Editing a minibinder against DNA-binding protein HU-beta

A methionine on a helix of HU-beta, a DNA-binding protein from Eubacteriales, sits in the middle of the site studied here, with aromatic side chains and charged groups around it. The binder is an 89-residue helical protein that meets this surface mainly through its third helix, with help from its fourth. All structures and binding verdicts here come from computation, not from experiment.

Target sequence: METVNKKEFACKIAEKGGFYKKDAVKMTELFWETLLDYLSEGKKVNFYGIGHFELKTVREKEARNPKTGEPCIVPEHRKVKFYSSETLADRIEAE

Starting binder: SMRERFREFVKEITGGNPLAEKLGDKVFDKMEERFDEKYSEEEKERLAQLVFLAFYMYHGLLISKIENGMDEEEAAEIIVDAAEKVFNN

Structure prediction before any mutation:
């Protein structure tokens, strides 16, 4: 499975819309910075037709060190979760 | 005209979403208000392309925010600000 990095993503935007590559790179950086700012404020970030991002609290749990097998504690932490919209799922299946 | 080109662009990328078209008109008005006296004709051509790009990337976020109560003028301001920020960077 091939992966696409942020720069490759921005270049595709430039291609699709007829924009300069350097502009798309800068705008993409600003876009993701904006997303991070909202999430850091504890806000849900929704994109019409795509889905939304939000922070989820993952409570402390006991786990195992995968290298030693010994018990360890994974402290409470936050994760970013993405939830796709039904519209996005429908568009993917239609292709 | 540039306004007509932007309207067609908005219709194409959003499938004719009424909120998106309304937002697009507000964005174009805001662009003219802020840039006409501030920038040269050459600079305004460049800024217009950046406004197209900013709308392309931000409209999904902003349509959602408008549906949840954000003022359309504020949403338009965000797009125009993003374009100007990239222009000056």
């Amino acid at each position: 499975m091939e992966t696409v990095n942020k720069k490759e993503f921005a270049c595709k935007i430039a291609e699709k819309g007829g924009f300069y590559k350097k502009d798309a790179v800068k705008m993409t950086e600003l876009f993701w910075e904006t997303l991070l700012d909202y999430l850091s404020e504890g806000k849900k970030v929704n994109f019409y037709g795509i889905g939304h991002f939000e922070l989820k609290t993952v409570r402390e749990k006991e786990a195992r060190n995968p290298k030693t097998g010994e018990p360890c504690i994974v402290p409470e932490h936050r994760k970013v979760k993405f939830y796709s919209s039904e519209t996005l799922a429908d568009r993917i299946e239609a292709e | 005209s540039m306004r007509e080109r932007f309207r067609e662009f908005v219709k194409e990328i959003t499938g004719g979403n009424p909120l998106a078209e309304k937002l697009g008109d507000k964005v174009f008005d805001k662009m003219e208000e802020r840039f006409d006296e501030k920038y040269s004709e050459e600079e305004k051509e460049r800024l217009a392309q950046l406004v197209f790009l900013a709308f392309y990337m931000y409209h999904g976020l902003l349509i959602s925010k408008i549906e949840n109560g954000m003022d359309e003028e504020e949403a338009a301001e965000i797009i125009v600000d993003a374009a100007e920020k990239v222009f000056n960077n």

That methionine is the target's Met27. Every edit is made in the binder, and each mutant is built on and compared with the working design, the best one found so far.

1. A54V+K65R changes two residues of helix 3, where Ala54 rests on target Met27 and Lys65 on target Tyr38. Applied to the working design, the pair is predicted to disfavor binding strongly. No reliable complex emerges. Branched valine may need more room than alanine leaves, but the arginine could also be responsible.

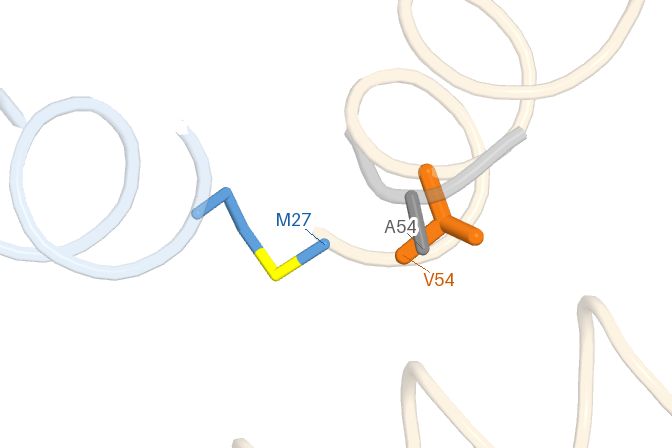
A54V beside target Met27, with the old side chain in gray, the new one in orange and target residues in blue. Throughout, dashed lines are the polar contacts of just the one model drawn; some don't hold up in repeat predictions, and the text doesn't count them.

2. Q49E+L53F replaces Gln49, which grazes target Phe19 and Tyr20, and Leu53, which lies against target Phe19, Asp23 and Met27. Predicted affinity following these edits turns out lower. The mutant's placement is uncertain. Extra bulk at 53 and a new negative charge on the helix facing target Asp23 are both plausible causes.

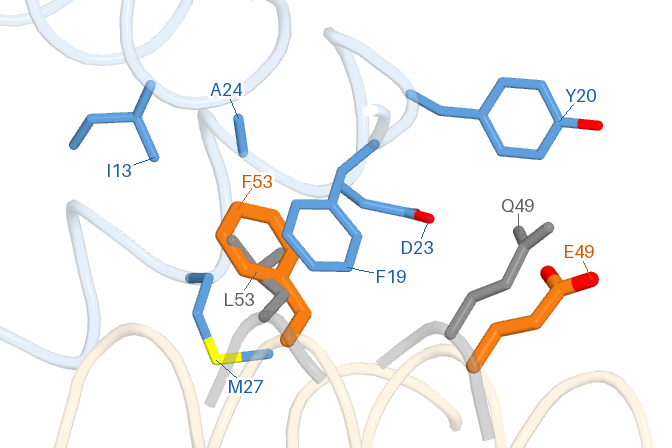
Q49E+L53F with target Ile13, Phe19, Tyr20, Asp23, Ala24 and Met27.

3. L53F+K85R combines the same change at Leu53 with one in helix 4, where Lys85 leans on target Leu30. Relative to the working design, this mutant probably binds worse in the model. Arg85 keeps its contact, and Phe53 reaches further, to target Ile13 and Ala24. However, binder Met57 loses target Thr28 and binder Tyr58 loses target Phe31, suggesting that the helix sits less snugly.

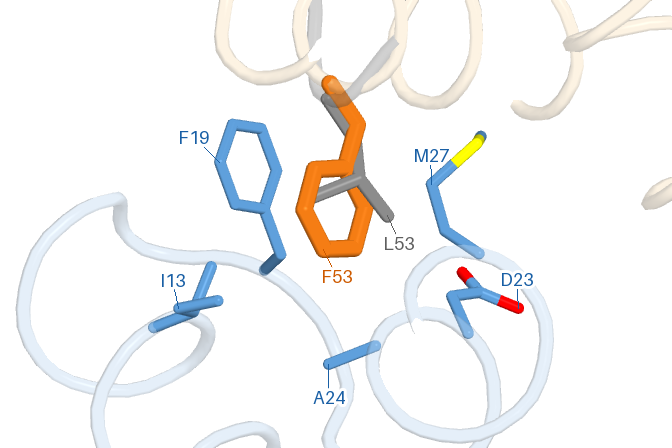
L53F among target Ile13, Phe19, Asp23, Ala24 and Met27.

4. L50F+A54M enlarges two residues a helical turn apart: Leu50, on target Asp23, and Ala54, on target Met27. The combination is computed to disfavor binding heavily. The model finds no dependable way to dock it. Added bulk on this face may hold the helix off the target, though neither edit is tested alone.

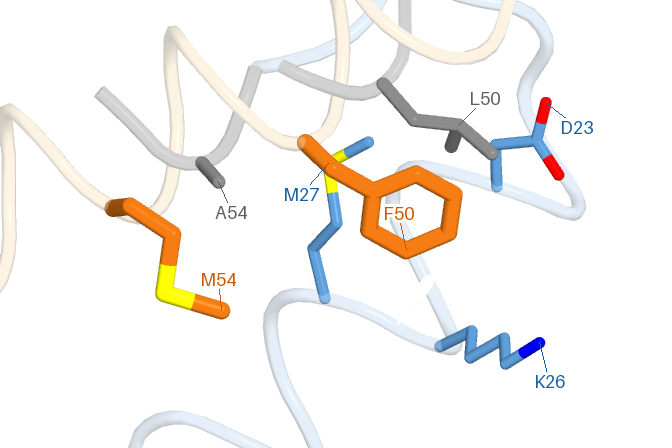
L50F+A54M near target Asp23, Lys26 and Met27.

5. S64N+A82V alters Ser64, which packs against and hydrogen-bonds to target Asn46, and Ala82 of helix 4, which only brushes target Met27 and Leu30. Modelled affinity comes out lower. Val82 now packs against both of those residues, while Asn64 stays in contact but loses the hydrogen bond. The longer amide may be poorly placed to replace serine's hydroxyl, at a cost the new packing does not cover.

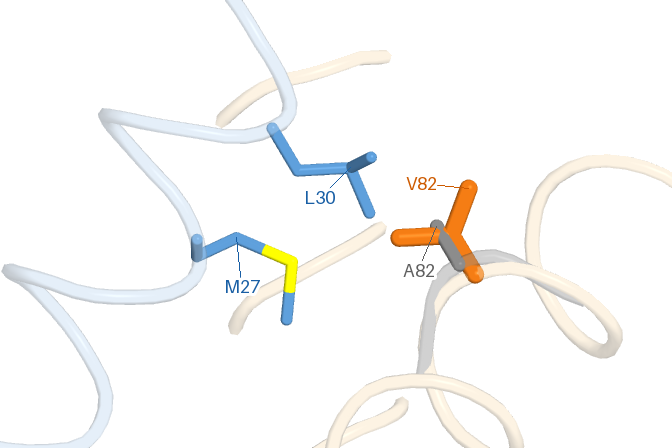
A82V beside target Met27 and Leu30.

6. A54K+A82K puts lysines in place of two alanines, one lying on target Met27 and the other at the fringe of Met27 and Leu30. Compared with the working design, the mutant is expected to bind much worse. It has no convincing bound arrangement. Long, charged side chains probably suit this nonpolar patch poorly, particularly with the target's positive Lys26 nearby.

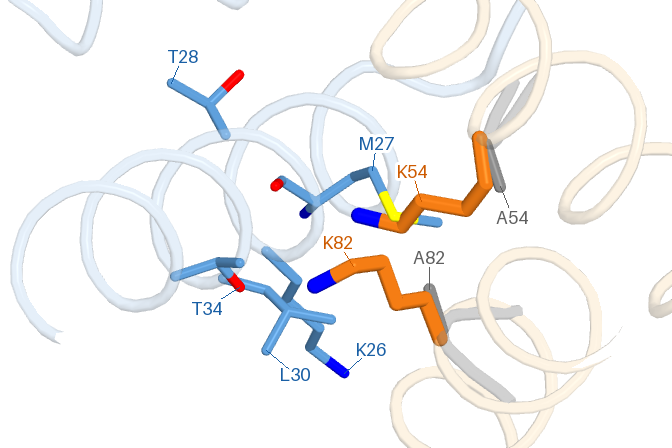
A54K+A82K laid onto the earlier design's pose, with target Lys26, Met27, Thr28, Leu30 and Thr34.

7. E67F swaps a glutamate that lies against target Tyr48, in a loop, for an aromatic ring. The edit is predicted to be roughly binding-neutral and is not kept. Phe67 finds no lasting partner on the target. Since giving up the glutamate's contact costs so little, this position appears peripheral.

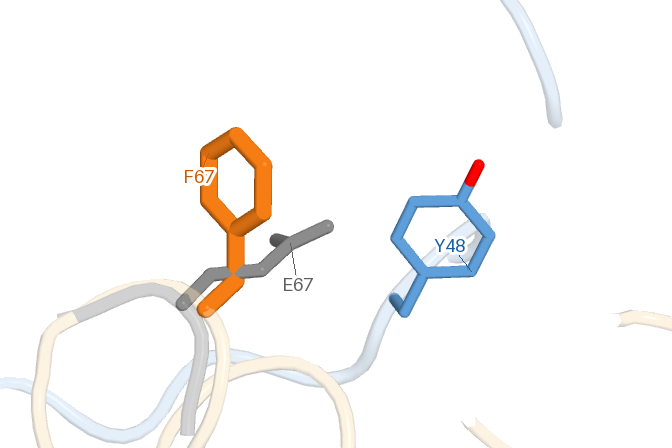
E67F near target Tyr48.

8. L53N replaces the leucine that spans target Phe19, Asp23 and Met27 with a polar residue of similar size. Computed affinity following this single edit turns out far lower. The binder can no longer be placed with confidence. The likely reason is that an amide gives up water to enter this spot and cannot replace leucine's hydrophobic packing on Phe19 and Met27.

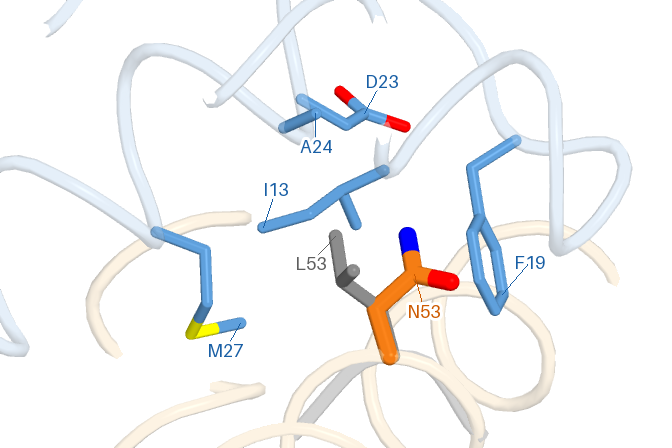
L53N laid onto the earlier design's pose, with target Ile13, Phe19, Asp23, Ala24 and Met27.

9. A54V+G60Q changes Ala54, on target Met27, along with Gly60, whose backbone hydrogen-bonds to the backbone of target Tyr48. Relative to the working design, the prediction is much weaker binding. No trustworthy complex forms. Every change at 54 has now accompanied a large drop, which casts suspicion on the valine and leaves the glutamine's own effect unknown.

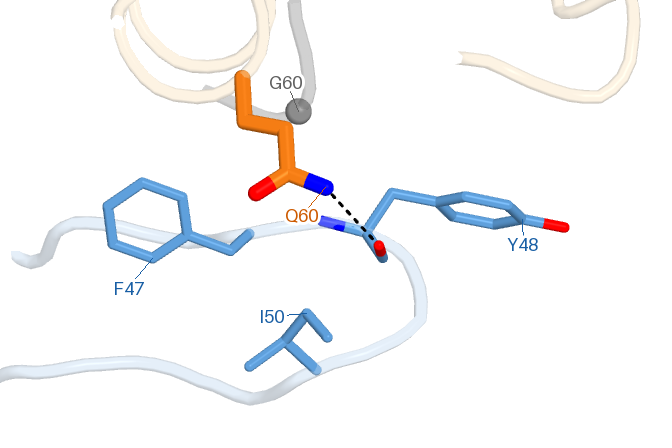
G60Q near target Phe47, Tyr48 and Ile50.

10. L50M+V86L makes two conservative swaps, at Leu50 on target Asp23 and at Val86, which sits in helix 4 against target Lys26 and Met27. Together they are predicted to disfavor binding. Leu86 keeps its partners, but Met50 only skims Asp23 and Met27. Binder Arg46 gains target Tyr20, while binder Tyr58 and Lys85 lose target Phe31 and Leu30, respectively. Even modest changes of shape seem able to unsettle neighboring contacts.

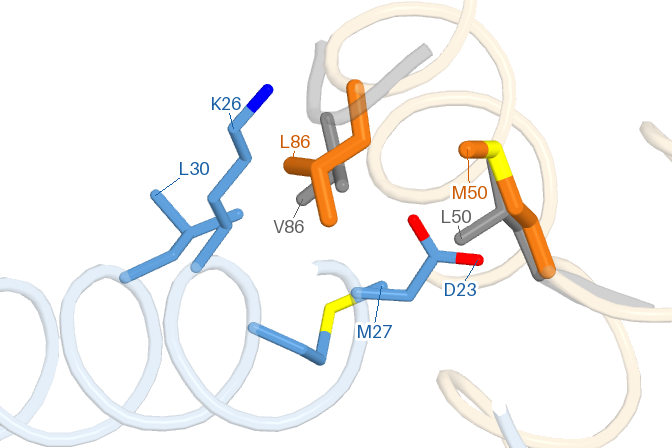
L50M+V86L with target Asp23, Lys26, Met27 and Leu30.

11. L53F, this time alone, puts a ring where leucine meets target Phe19, Asp23 and Met27. Predicted affinity turns out lower. Phe53 again adds target Ile13 and Ala24, while Phe9 in the binder's first helix loses target Phe19. This edit is therefore costly by itself. The ring probably fits less well than leucine despite touching more of the target.

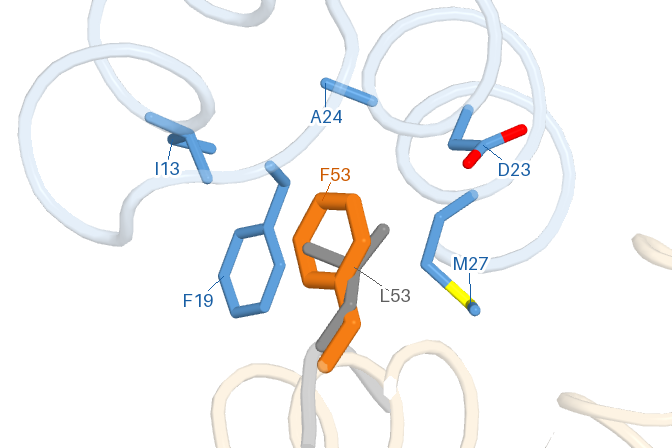
L53F with target Ile13, Phe19, Asp23, Ala24 and Met27.

12. L53V+M57S shortens both Leu53 and Met57, which stretches across target Ile13, Met27, Thr28 and Phe31. Against the working design, this mutant probably binds far worse, according to the model. Its position on the target is unresolved. Trimming both side chains and making one polar likely removes too much of the hydrophobic cover over Met27.

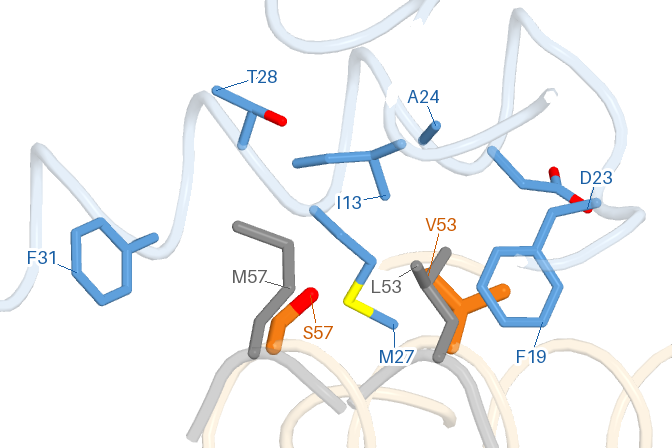
L53V+M57S with target Ile13, Phe19, Asp23, Met27, Thr28 and Phe31.

13. Q49R+Y58F edits Gln49, at the edge of target Phe19 and Tyr20, and Tyr58, which packs on target Phe31 and hydrogen-bonds to target Thr34. The pair is computed to favor binding and becomes the working design. Arg49 still only grazes its neighbors, whereas Phe58 lies against Met27, Leu30, Phe31 and Thr34. Without its hydroxyl the ring may settle better into this nonpolar patch, although the arginine could share the credit.

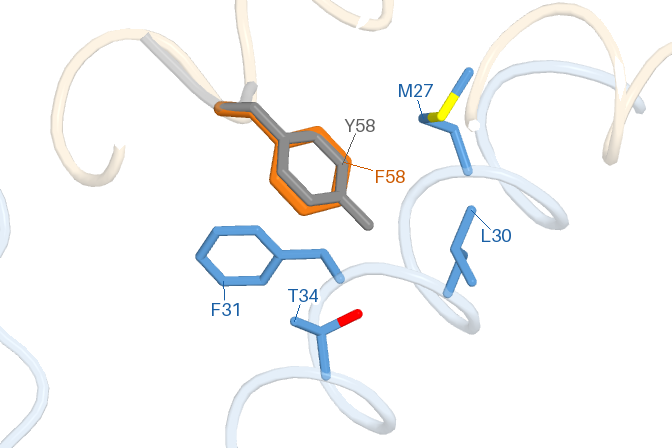
Y58F among target Met27, Leu30, Phe31 and Thr34.

14. G60F+V86K adds a ring at Gly60, the backbone partner of target Tyr48, and a charge at Val86, against target Lys26 and Met27. Modelled affinity following these edits is lower. Phe60 keeps the backbone bond and reaches target Phe47 and Ile50, and binder Tyr56 gains target Phe19. Lys86 extends to target Leu30, which binder Lys85 loses. Repulsion between Lys86 and target Lys26 may outweigh the new packing, or the ring may be too large.

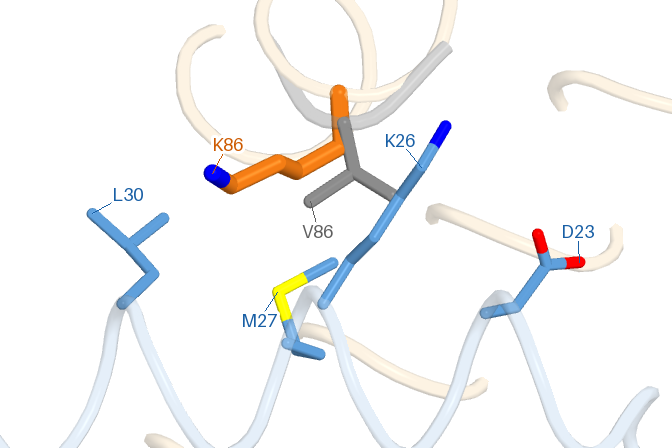
V86K near target Asp23, Lys26, Met27 and Leu30.

15. F58L+L61T reduces Phe58, in the patch around target Phe31, and Leu61, which rests on Phe47 of a target strand. Relative to the working design, binding is expected to be far worse. No credible pose remains. The two residues probably form a continuous hydrophobic surface between the target's helix and strand, which a smaller leucine and a polar threonine cannot maintain.

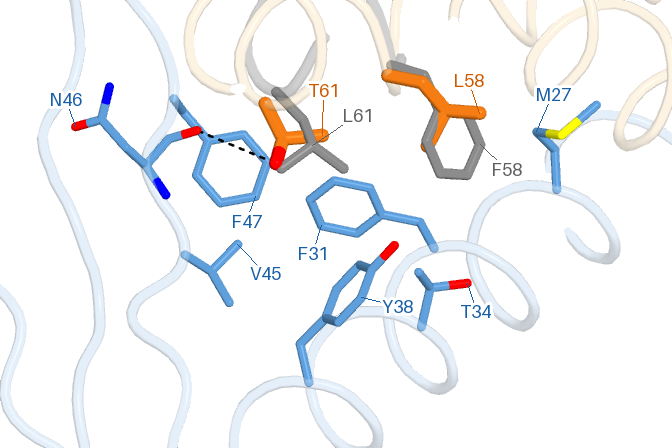
F58L+L61T with target Met27, Phe31, Thr34, Tyr38, Val45, Asn46 and Phe47.

16. R46F+L53A removes Arg46, which forms a salt bridge with target Asp23 while lying near the like-charged Lys26, and cuts back Leu53, on target Phe19, Asp23 and Met27. These edits are predicted to disfavor binding sharply. The complex cannot be modelled reliably. Given the earlier results at 53, the alanine may be enough to explain this, so the salt bridge's own value remains uncertain.

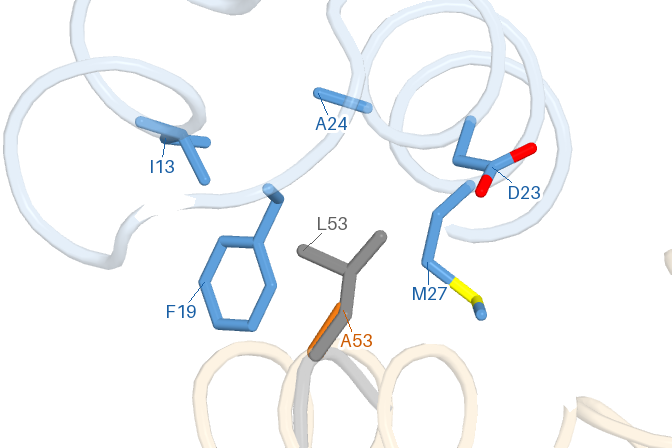
L53A laid onto the earlier design's pose, with target Ile13, Phe19, Asp23, Ala24 and Met27.

17. G60L gives a side chain to the glycine that meets target Tyr48 through its backbone. Computed affinity turns out higher, and the edit joins the working design. Leu60 keeps the backbone hydrogen bond and packs against target Phe47, Tyr48 and Ile50, although binder Asn17 loses its hydrogen bond to Tyr48. Leucine appears to fill a hydrophobic space that glycine left empty, and it also generally stabilizes a helix better.

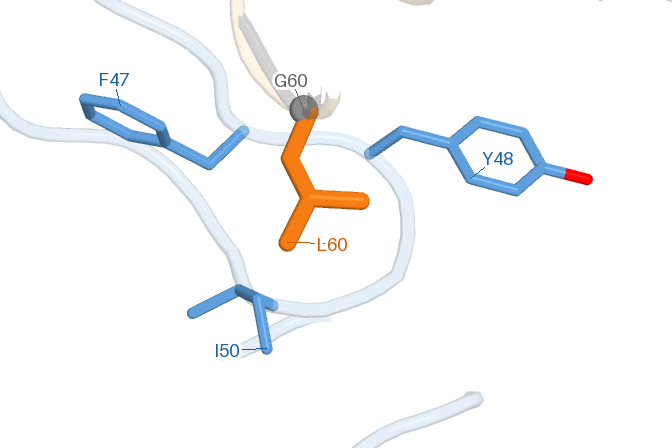
G60L against target Phe47, Tyr48 and Ile50.

18. A82D+V86A changes Ala82, barely in reach of target Met27 and Leu30, and Val86, packed against target Lys26 and Met27. Relative to the working design, the mutant is predicted to bind worse. Asp82 touches Leu30, but Ala86 hardly reaches its partners. Binder Lys85 loses Leu30, and binder Arg46 comes close to the positive Lys26. Thinner packing and a carboxylate against a leucine are both likely costs.

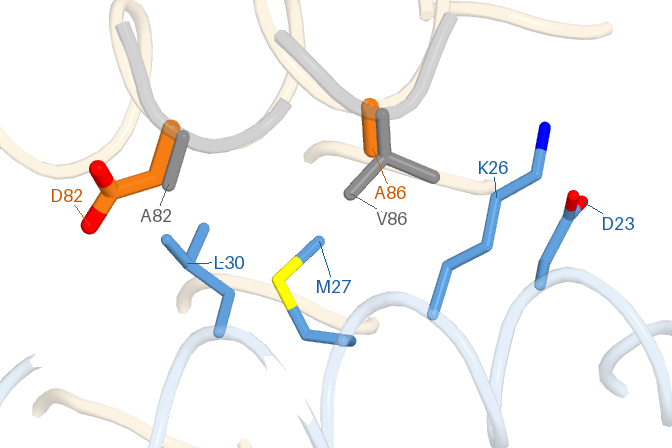
A82D+V86A with target Asp23, Lys26, Met27 and Leu30.

19. Y56L+M57V puts smaller nonpolar residues in place of Tyr56, on target Ile13, and Met57, on target Ile13, Met27, Thr28 and Phe31. Applied to the working design, the pair favors binding in the model and is kept. Leu56 only brushes Ile13 and Phe19, Val57 holds Met27 and Phe31, and binder Phe58 loses target Thr34. Binder Arg49 now packs on Phe19 and hydrogen-bonds to the backbone of target Gly17, while binder Asn17 regains its bond to target Tyr48. Less bulk may let the helix reseat itself, though the two edits cannot be separated.

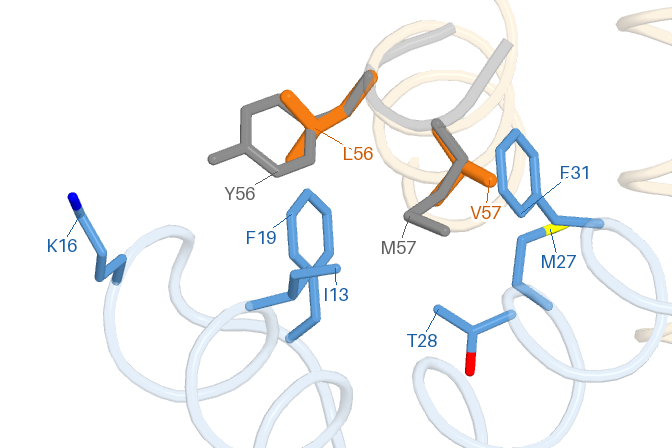
Y56L+M57V with target Ile13, Lys16, Phe19, Met27, Thr28 and Phe31.

The best design overall carries Q49R+Y56L+M57V+Y58F+G60L, all in helix 3. It is predicted to bind far better than the starting binder, and its interface is modelled with confidence.

Final binder: SMRERFREFVKEITGGNPLAEKLGDKVFDKMEERFDEKYSEEEKERLARLVFLAFLVFHLLLISKIENGMDEEEAAEIIVDAAEKVFNN

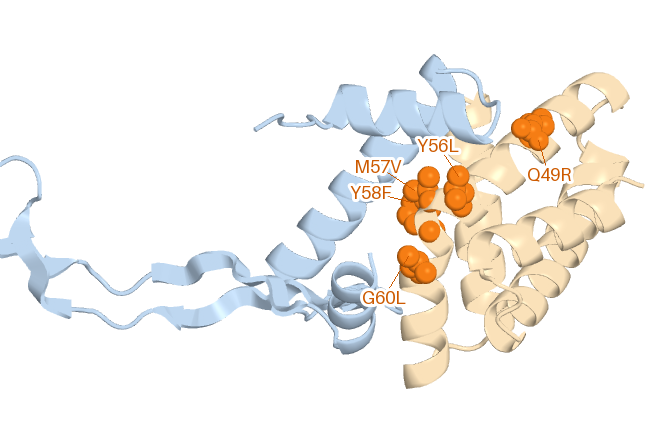
The final complex, with the target in pale blue, the binder in pale orange and the side chains that differ from the start as orange spheres.

The predictions favor a closely fitted hydrophobic stripe along binder helix 3, covering target Phe19, Met27, Phe31 and Phe47. They prefer leucine at 53 to both the larger phenylalanine and the polar asparagine. At 60, leucine adds packing on target Phe47, Tyr48 and Ile50 while preserving the backbone hydrogen bond. On the evidence of paired edits, they also favor alanine at 54, compact nonpolar residues at 56 and 57, phenylalanine at 58 and leucine at 50 and 61, with Ala82 and Val86 retained in helix 4.

Around that stripe, the favored design has polar binder residues with specific partners. Arg46 pairs with target Asp23, Arg49 bonds to the backbone of target Gly17 and Gly18, Ser64 to target Asn46, and Asn17 to target Tyr48. Position 67 appears to matter little.

The predictions argue against added bulk at 53 or 54, polar or charged groups facing target Met27 and Leu30, and shrinking core residues to the point of leaving the patch uncovered. On this target, how well a side chain fits appears to matter more than how many residues it touches.